# Tuning a minibinder against Bradyrhizobium RidA

The target was the enamine deaminase RidA from Bradyrhizobium.

Target sequence: MSKSTNGATQRTAVYVSGMSFRGMPVPFGSRKGPLFASSGIPGSDPETELFPEDGALQVKFLFANIKRGIEAAGGSLEDIIKCTFHLRDEEIRQHLNASWEESFPDPASRPARHTLMLHNFPREIAVMAEFLAVLPAN

Starting minibinder: MRERLRRMLAKMSPSDRRLILRLLESGKVRAYDAFIYYFFYDGIELTEEDKDLISEFYRAYKKHRLEHPDTRFGSPAGQVIDLIEVLRELQ

Modelled complex:
């Protein structure tokens, strides 16, 4: 039988295959009550965990990873209220903007967004994201 | 190669080096994932030398994955051995 406490007061971790840096002590994200915060999310291929050389494809994988990550947390894209993106170079921004508008097409309900350049990326990584969400009741 | 690896790994805190060493010895972490973890989450500054070295590790890991497609969580043995030996020396 479960010995869990009140869910509104307990922080729980969410682990997602290929995005939790398997073996490292960092979950995909953490939930407490309705609040969910992700760790850094890579643009790696969900099947291989490798980084495609094509930055556009890496951005598409990033959004796929965001979607499957929020779904593993018990939510959906509509529960995301803010995304932060880090880009290796400015050329990635156009691909980010395209996927952003596909995922959040309604301007009236679009999440907050902050996009930064990050000069300190390993060469194979073009983009990283993190997000905050308000999840439906557990 | 060993000197470059030592210079890069010395930037990690002793506590982080001990954690990574334990995980590598147990087979719980891929060499490349350890680098990604600390560069994205702990803000370690990468020189061009560091980026070259990381790319060498990534290319070897990618080659290993393509040659052994059912071992997605494994790293080439030489890569893991090199990391373990240098981490032990830095203890």
């Amino acid at each position: 039988m479960s010995k869990s406490t009140n869910g509104a007061t307990q922080r729980t971790a969410v682990y997602v295959s290929g995005m939790s840096f398997r073996g490292m002590p960092v979950p995909f994200g953490s939930r407490k009550g309705p609040l969910f915060a992700s760790s850094g999310i890579p643009g790696s291929d969900p099947e291989t965990e490798l980084f495609p050389e094509d930055g556009a494809l890496q951005v598409k994988f990033l959004f796929a990873n965001i979607k499957r990550g929020i779904e593993a947390a018990g939510g959906s894209l509509e529960d995301i209220i803010k995304c932060t993106f880090h880009l290796r170079d400015e050329e990635i921004r156009q691909h980010l903007n395209a996927s952003w508008e596909e995922s959040f097409p309604d301007p009236a309900s679009r999440p907050a967004r902050h996009t930064l350049m990050l000069h300190n990326f390993p060469r194979e990584i073009a983009v990283m994201a993190e997000f905050l969400a308000v999840l439906p009741a557990n | 190669m060993r000197e470059r690896l030592r210079r890069m790994l010395a930037k990690m805190s002793p506590s982080d080096r001990r954690l990574i060493l334990r995980l590598l010895e147990s087979g719980k972490v891929r060499a490349y994932d350890a680098f990604i973890y600390y560069f994205f989450y702990d803000g370690i500054e990468l020189t061009e030398e560091d980026k070259d070295l990381i790319s060498e590790f990534y290319r070897a890991y990618k080659k290993h994955r393509l040659e052994h497609p059912d071992t997605r969580f494994g790293s080439p043995a030489g890569q893991v051995i090199d990391l373990i030996e240098v981490l032990r020396e830095l203890q």

Every structure and binding outcome here was computed, not measured.

## 1. K51I and K62D

In the binder's fourth helix, K51 hydrogen-bonded to the backbone of target H119 and lay against R123, while K62 touched target L50. One would expect the K51I/K62D variant to bind far more weakly than the starting design, which remained the template for further changes. No reliable complex emerged. Isoleucine cannot make lysine's side-chain hydrogen bond, and aspartate is a poor partner for leucine, so either change could have been responsible.

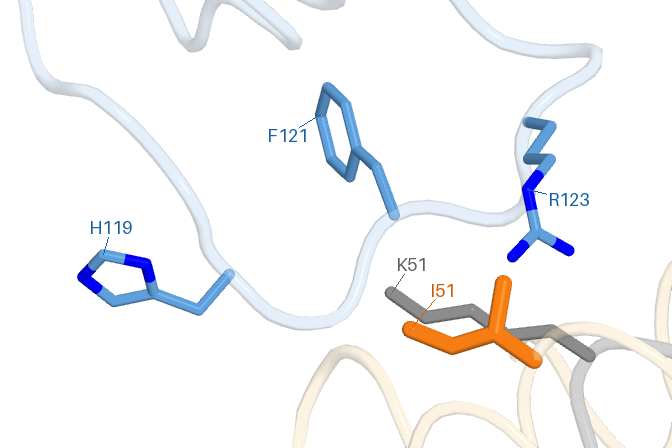
K51I, with the old side chain in gray, the new one in orange, and target H119, F121 and R123 in blue. Dashes in these pictures mark polar contacts in a single prediction; the description keeps to bonds found in a majority of the models.

## 2. E45D and F73I

Here two loop changes, E45D and F73I, were examined. Binder E45 only grazed target N120, and F73 rested on target R22. Predicted binding was essentially unaffected, and the template was kept. D45 stayed peripheral and I73 nearly lost touch with R22, suggesting that the ring at position 73 contributed little.

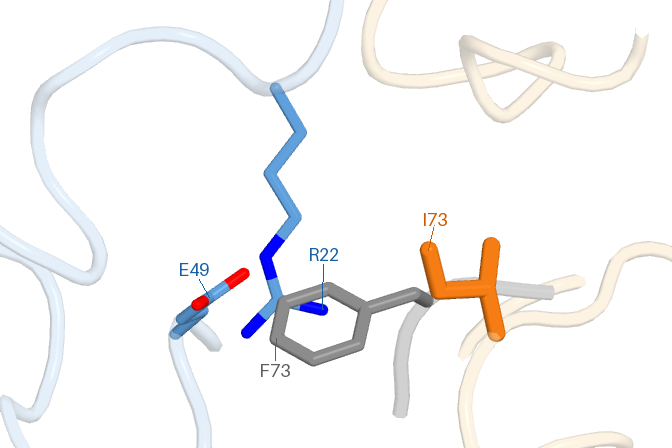
F73I beside target R22 and E49.

## 3. V29I and Y61F

Binder loop residue V29 touched target M24, and Y61 in helix 4 touched target L50. With V29I and Y61F, the complex was predicted to be more stable, and this variant became the template. Both residues kept their partners. A larger aliphatic group and a ring without a hydroxyl may have suited these hydrophobic neighbors, though neither change was tested alone.

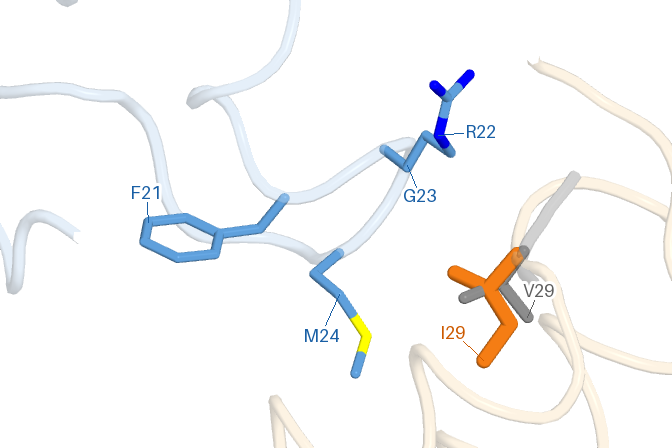
V29I near target F21, R22, G23 and M24.

## 4. R72E and F73D

Binder loop residue R72 formed a salt bridge with target E49 and hydrogen bonds to the backbone of P46 and E47, while F73 leaned on target R22. In the prediction, R72E with F73D seemed to leave affinity intact, and the template stood. D73 scarcely reached target R22, but E72 formed a salt bridge with it, so one charge pair may have compensated for another.

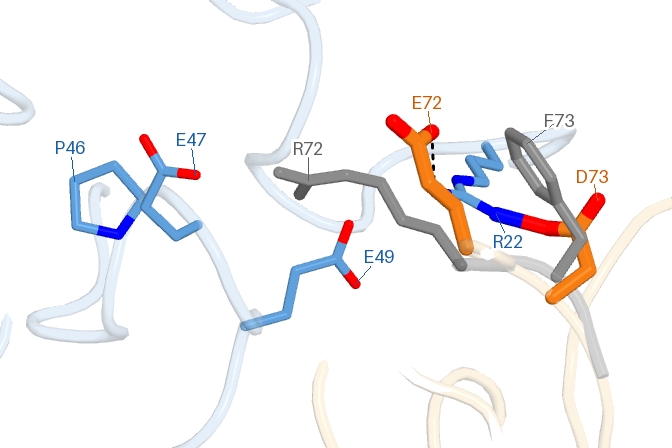
R72E and F73D with target R22, P46, E47 and E49.

## 5. K51Y and S55P

In helix 4, binder K51 engaged target H119 and R123, while S55 just brushed target R123 and E124. Relative to the template, K51Y and S55P made a far poorer predicted binder and were dropped. The variant had no dependable bound position. Proline probably disturbed the helix, and losing the lysine may have added to the damage.

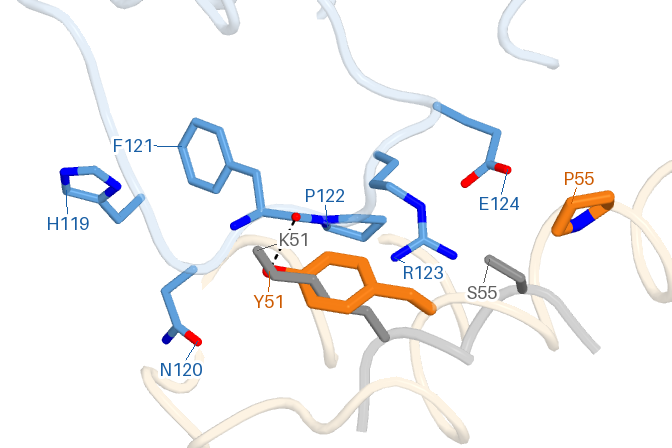
K51Y and S55P beside target residues H119 through E124.

## 6. Y58R and R72Q

Binder Y58, in helix 4, nestled against target L50, F51 and E124 and hydrogen-bonded to the F51 backbone. Binder R72 contacted target P46, E47 and E49. One would expect the Y58R/R72Q variant to bind far more weakly than the template, which was retained. The variant could not be placed with confidence. Since R72 had already proved replaceable, losing the tyrosine was the likelier cause.

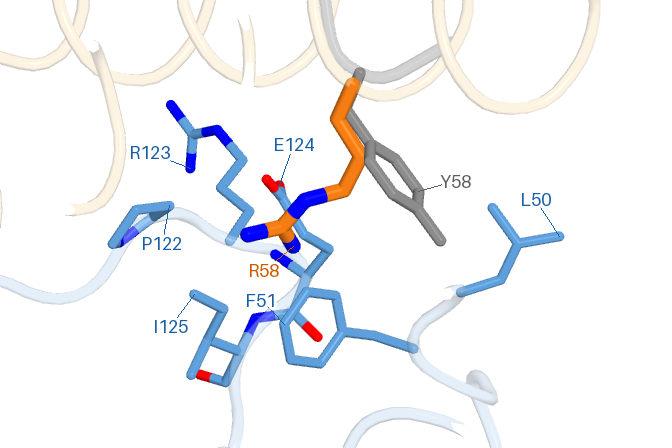
Y58R, overlaid on the template's pose, near target L50, F51 and E124.

## 7. I29F and Y58R

Here Y58R was paired with I29F, altering the residue on target L50, F51 and E124 and the loop residue on target M24. Predicted binding was greatly diminished, and neither change was kept. Again no convincing complex formed. The shared change pointed to Y58R, although a bulky ring at position 29 might also have hurt.

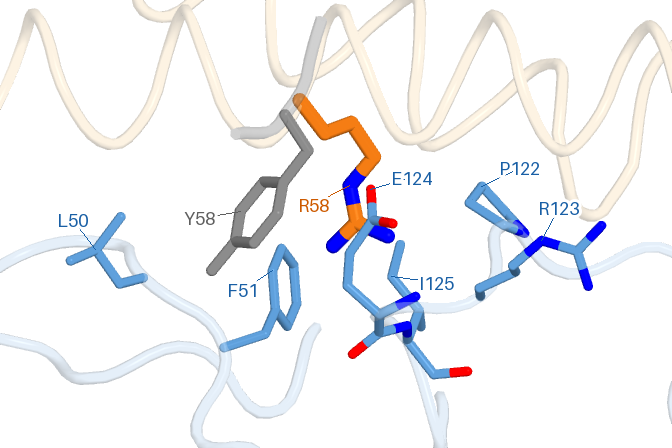
Y58R, with this variant superimposed on the template's pose, beside target L50, F51 and E124.

## 8. E45P and S55Y

Binder loop residue E45 hardly reached target N120, and S55 made only glancing contact with target R123 and E124. Once the binder acquired E45P and S55Y, the modelled complex was more stable, giving a new template. P45 remained marginal, whereas Y55 lay against both R123 and E124. The ring probably filled space that serine left empty, and proline may have stiffened the loop, but their contributions could not be separated.

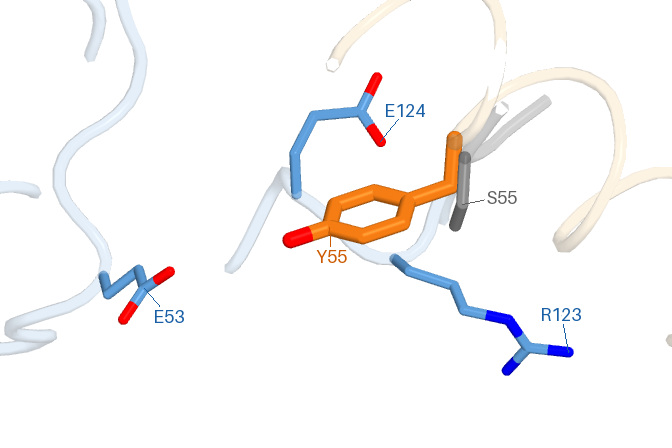
S55Y with target E53, R123 and E124.

## 9. I36V and R65L

Binder I36, in helix 3, touched target F21. R65, in helix 4, hydrogen-bonded to the backbone of target E47 and T48 and rested on L50. I36V with R65L seemed to diminish predicted affinity and was set aside. V36 had no steady contact, and L65 kept only L50. Shorter reach, missing hydrogen bonds or both could explain the loss.

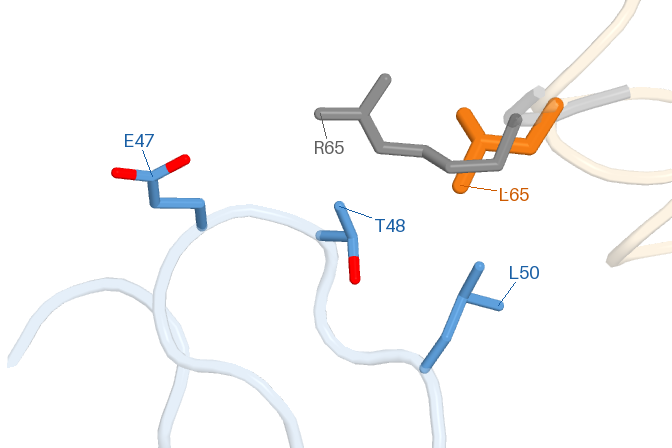
R65L beside target E47, T48 and L50.

## 10. F39I and K51S

Binder F39, in helix 3, spread across target L118, N120, F121, P122 and I125, and K51 held target H119 and R123. F39I and K51S made a far poorer predicted binder than the template, which stayed. Both new side chains largely disengaged, and binder I44 and E48 lost their bonds to target N120 and R123, respectively. The grip on this whole target loop appeared to loosen.

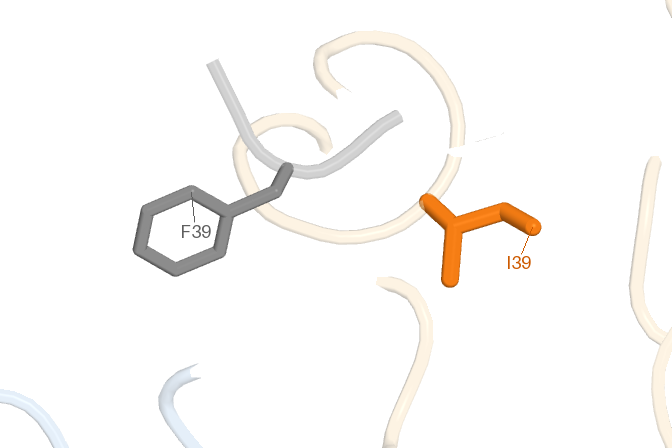
F39I, with the old binder overlaid on the new pose and no target residue near enough to draw.

## 11. E48R and Y58F

In helix 4, binder E48 formed a salt bridge with target R123, while Y58 lay on target L50, F51 and E124 and bonded to the F51 backbone. One would expect E48R with Y58F to weaken binding greatly, so the template was kept. No trustworthy arrangement was found. Arginine may have repelled R123, and phenylalanine lacks the hydroxyl for the backbone bond.

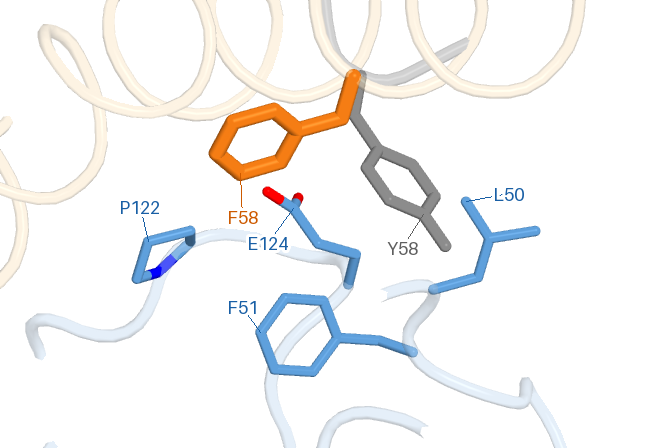
Y58F, placed on the template's pose, near target L50, F51, P122 and E124.

## 12. Y41E and K51Y

Here Y41E and K51Y were examined. Binder Y41, in helix 3, touched target F21 and V26, and K51 contacted target H119 and R123. Computed binding fell sharply, and the variant was discarded. E41 lost F21. Y51 gained hydrogen bonds to target N120 and F121 but lacked the one to H119. The added contacts apparently could not offset those losses or a charge placed beside hydrophobic residues.

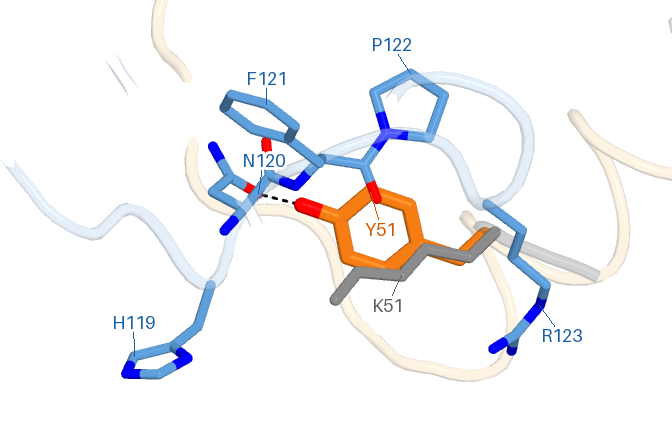
K51Y along target residues H119 through R123.

## 13. R30E and P45T

In the binder's loops, R30 formed a salt bridge with target E49, and P45 skimmed target N120. With R30E and P45T, the complex was predicted to be less stable, and both were rejected. E30 paired with target R22 instead, while T45 stayed at the edge. The new bridge may have been a poorer substitute, or the loop more flexible without proline.

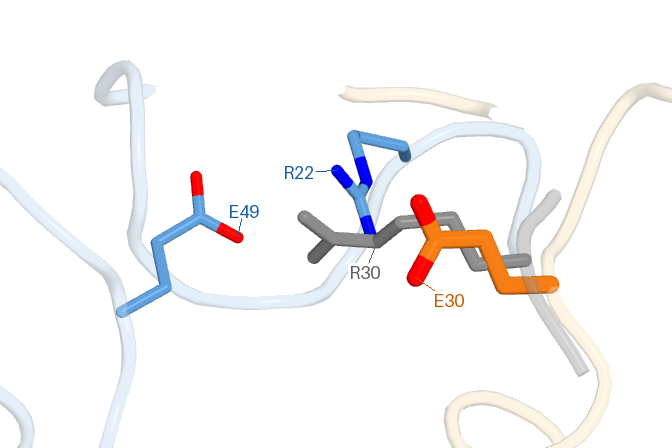
R30E with target R22 and E49.

## 14. F40W and D52L

Binder F40, in helix 3, sat against target G40, P42, I125 and M128, and D52, in helix 4, formed a salt bridge with target R123. F40W with D52L seemed to cut predicted affinity severely, leaving the template in place. W40 exchanged I125 for target F21, and L52 touched R123 without pairing with its charge. The lost bridge and the oversized ring were both plausible causes.

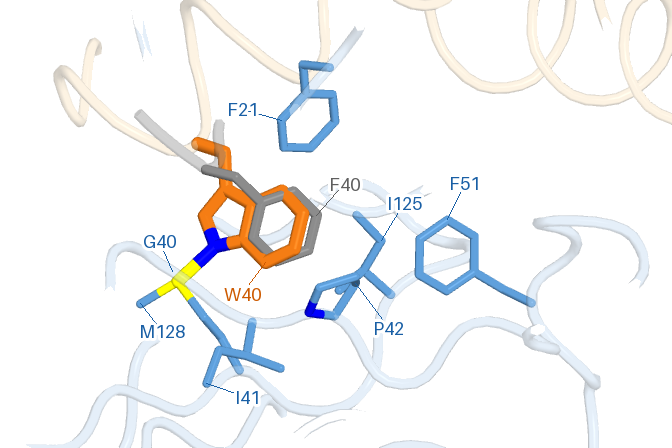
F40W among target F21, G40, P42, I125 and M128.

## 15. L46F and R72Y

Binder loop residue L46 lay on target N120 and P122, its backbone hydrogen-bonded to N120. R72 by now only grazed target E49. Relative to the template, L46F and R72Y made a much poorer predicted binder and were not adopted. F46 added target F121 and Y72 hydrogen-bonded to E49, gains that did not explain the result. Binder E48 and Y55 each lost a contact with target R123, hinting that a rigid ring shifted the fit.

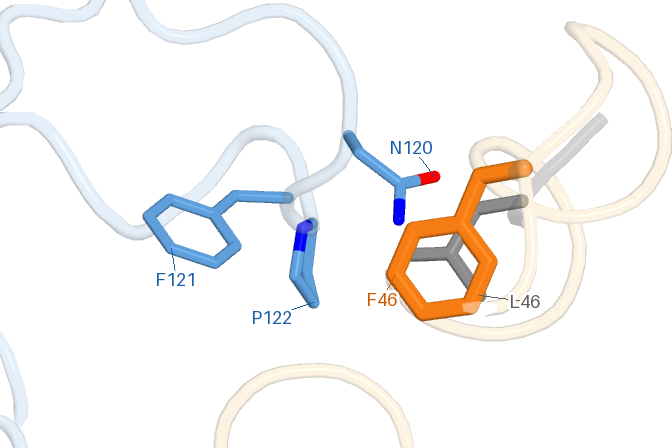
L46F beside target N120, F121 and P122.

## 16. L19E and L46M

Binder L19, in helix 2, touched target P25, and L46 touched target N120 and P122. One would expect the L19E/L46M variant to bind more tightly, and it became the template. E19 made no lasting contact, while M46 kept leucine's contacts and added target F121. Phenylalanine had reached F121 too, so any advantage of methionine may have come from its flexibility. A contribution from E19 could not be excluded.

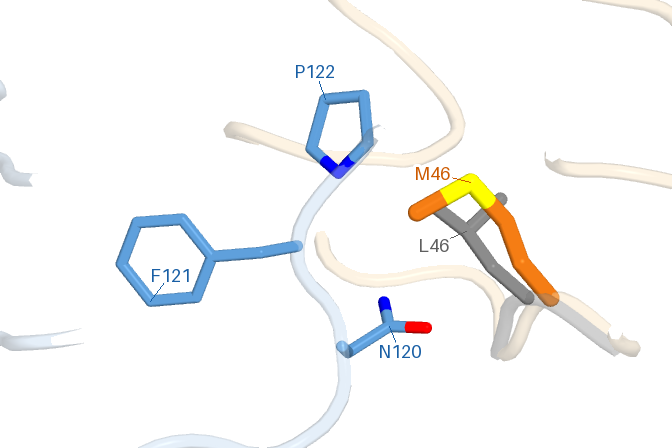
L46M beside target N120, F121 and P122.

## 17. L23M and K51L

Here L23M and K51L were examined. Binder L23, in helix 2, rested on target M24, and K51 engaged target H119 and R123. Predicted binding was diminished, so the template stood. M23 still touched M24 and L51 still touched R123, leaving the missing hydrogen bond to H119 as a likely cause.

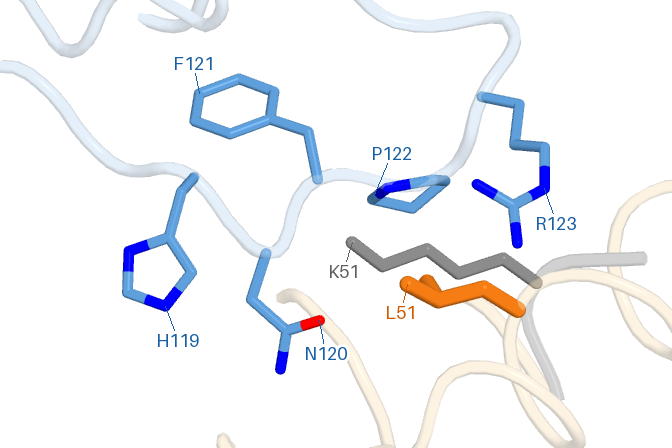
K51L near target residues H119 through R123.

## 18. Y41L and K51M

Binder Y41 now covered target F21, G40 and M128, while K51 still held target H119 and R123. With Y41L and K51M, the modelled complex was far less stable, and neither was carried forward. L41 retained only F21, and M51 touched target N120 and R123 without bonding to H119. Binder F39 and I44 also lost backbone bonds to N120. Aliphatic side chains apparently could not stand in for both ring and amine.

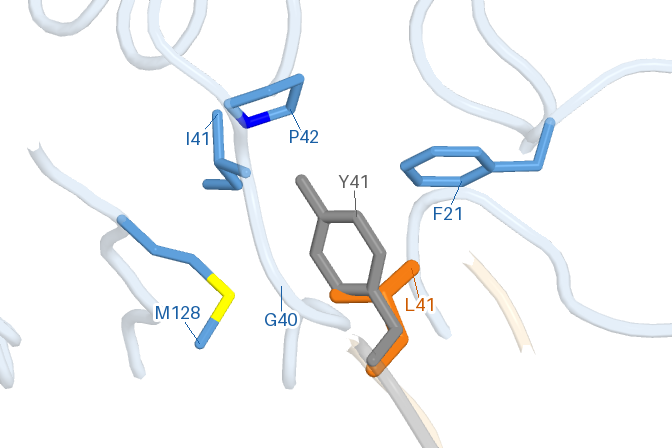
Y41L with target F21, G40 and M128.

## 19. R65K and R72E

Binder R65 bonded to the backbone of target E47 and T48 and touched L50, while R72 sat near the like charge of target R22. R65K with R72E seemed to leave predicted affinity about the same, and the template was retained. K65 touched T48 and L50 without those hydrogen bonds, and E72 formed a salt bridge with R22. The loss and gain may have cancelled.

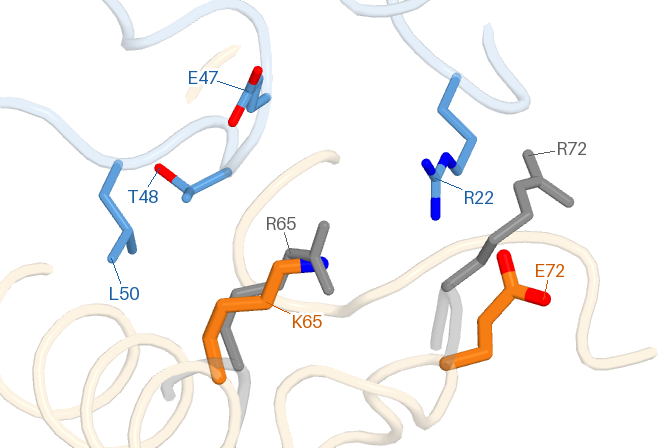
R65K and R72E with target R22, E47, T48 and L50.

## The final design and what the target favors

The best design was variant 16, carrying L19E, V29I, E45P, L46M, S55Y and Y61F. It was predicted to bind far better than the start, with a confidently modelled interface.

Final sequence: MRERLRRMLAKMSPSDRREILRLLESGKIRAYDAFIYYFFYDGIPMTEEDKDLIYEFYRAFKKHRLEHPDTRFGSPAGQVIDLIEVLRELQ

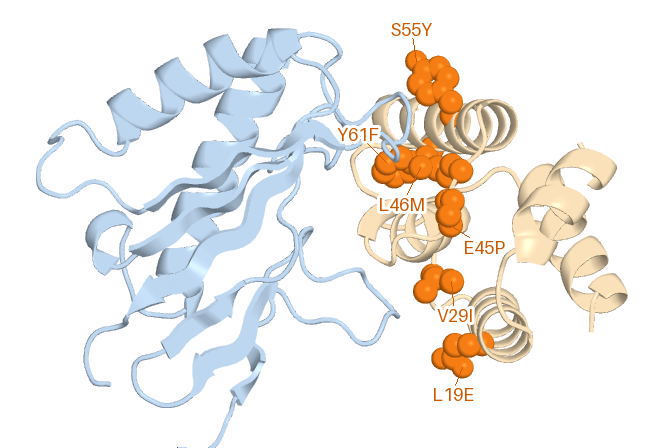
The final complex, with the target in pale blue, the binder in pale orange, and side chains that differ from the start as orange spheres.

Because changes came in pairs, the preferences at single positions are inferences. Along the target's H119 to I125 loop, the predictions favored a binder with lysine at 51 to reach the backbone, acidic residues at 48 and 52 facing R123, tyrosine at 55 and flexible methionine at 46. Around target L50 and F51, they favored tyrosine at 58 and phenylalanine at 61. Aromatic residues at binder positions 39 to 41 suited the surface around target F21, F121 and M128, and isoleucine at 29 suited target M24.

Binder positions 72 and 73 tolerated acidic residues near target R22. By contrast, every variant replacing binder K51 or Y58 fared worse. The predictions also disfavored variants that removed the acids facing target R123, put proline within helix 4, gave up the rings at binder positions 39 or 41, or placed bulkier aromatic side chains at 40 or 46.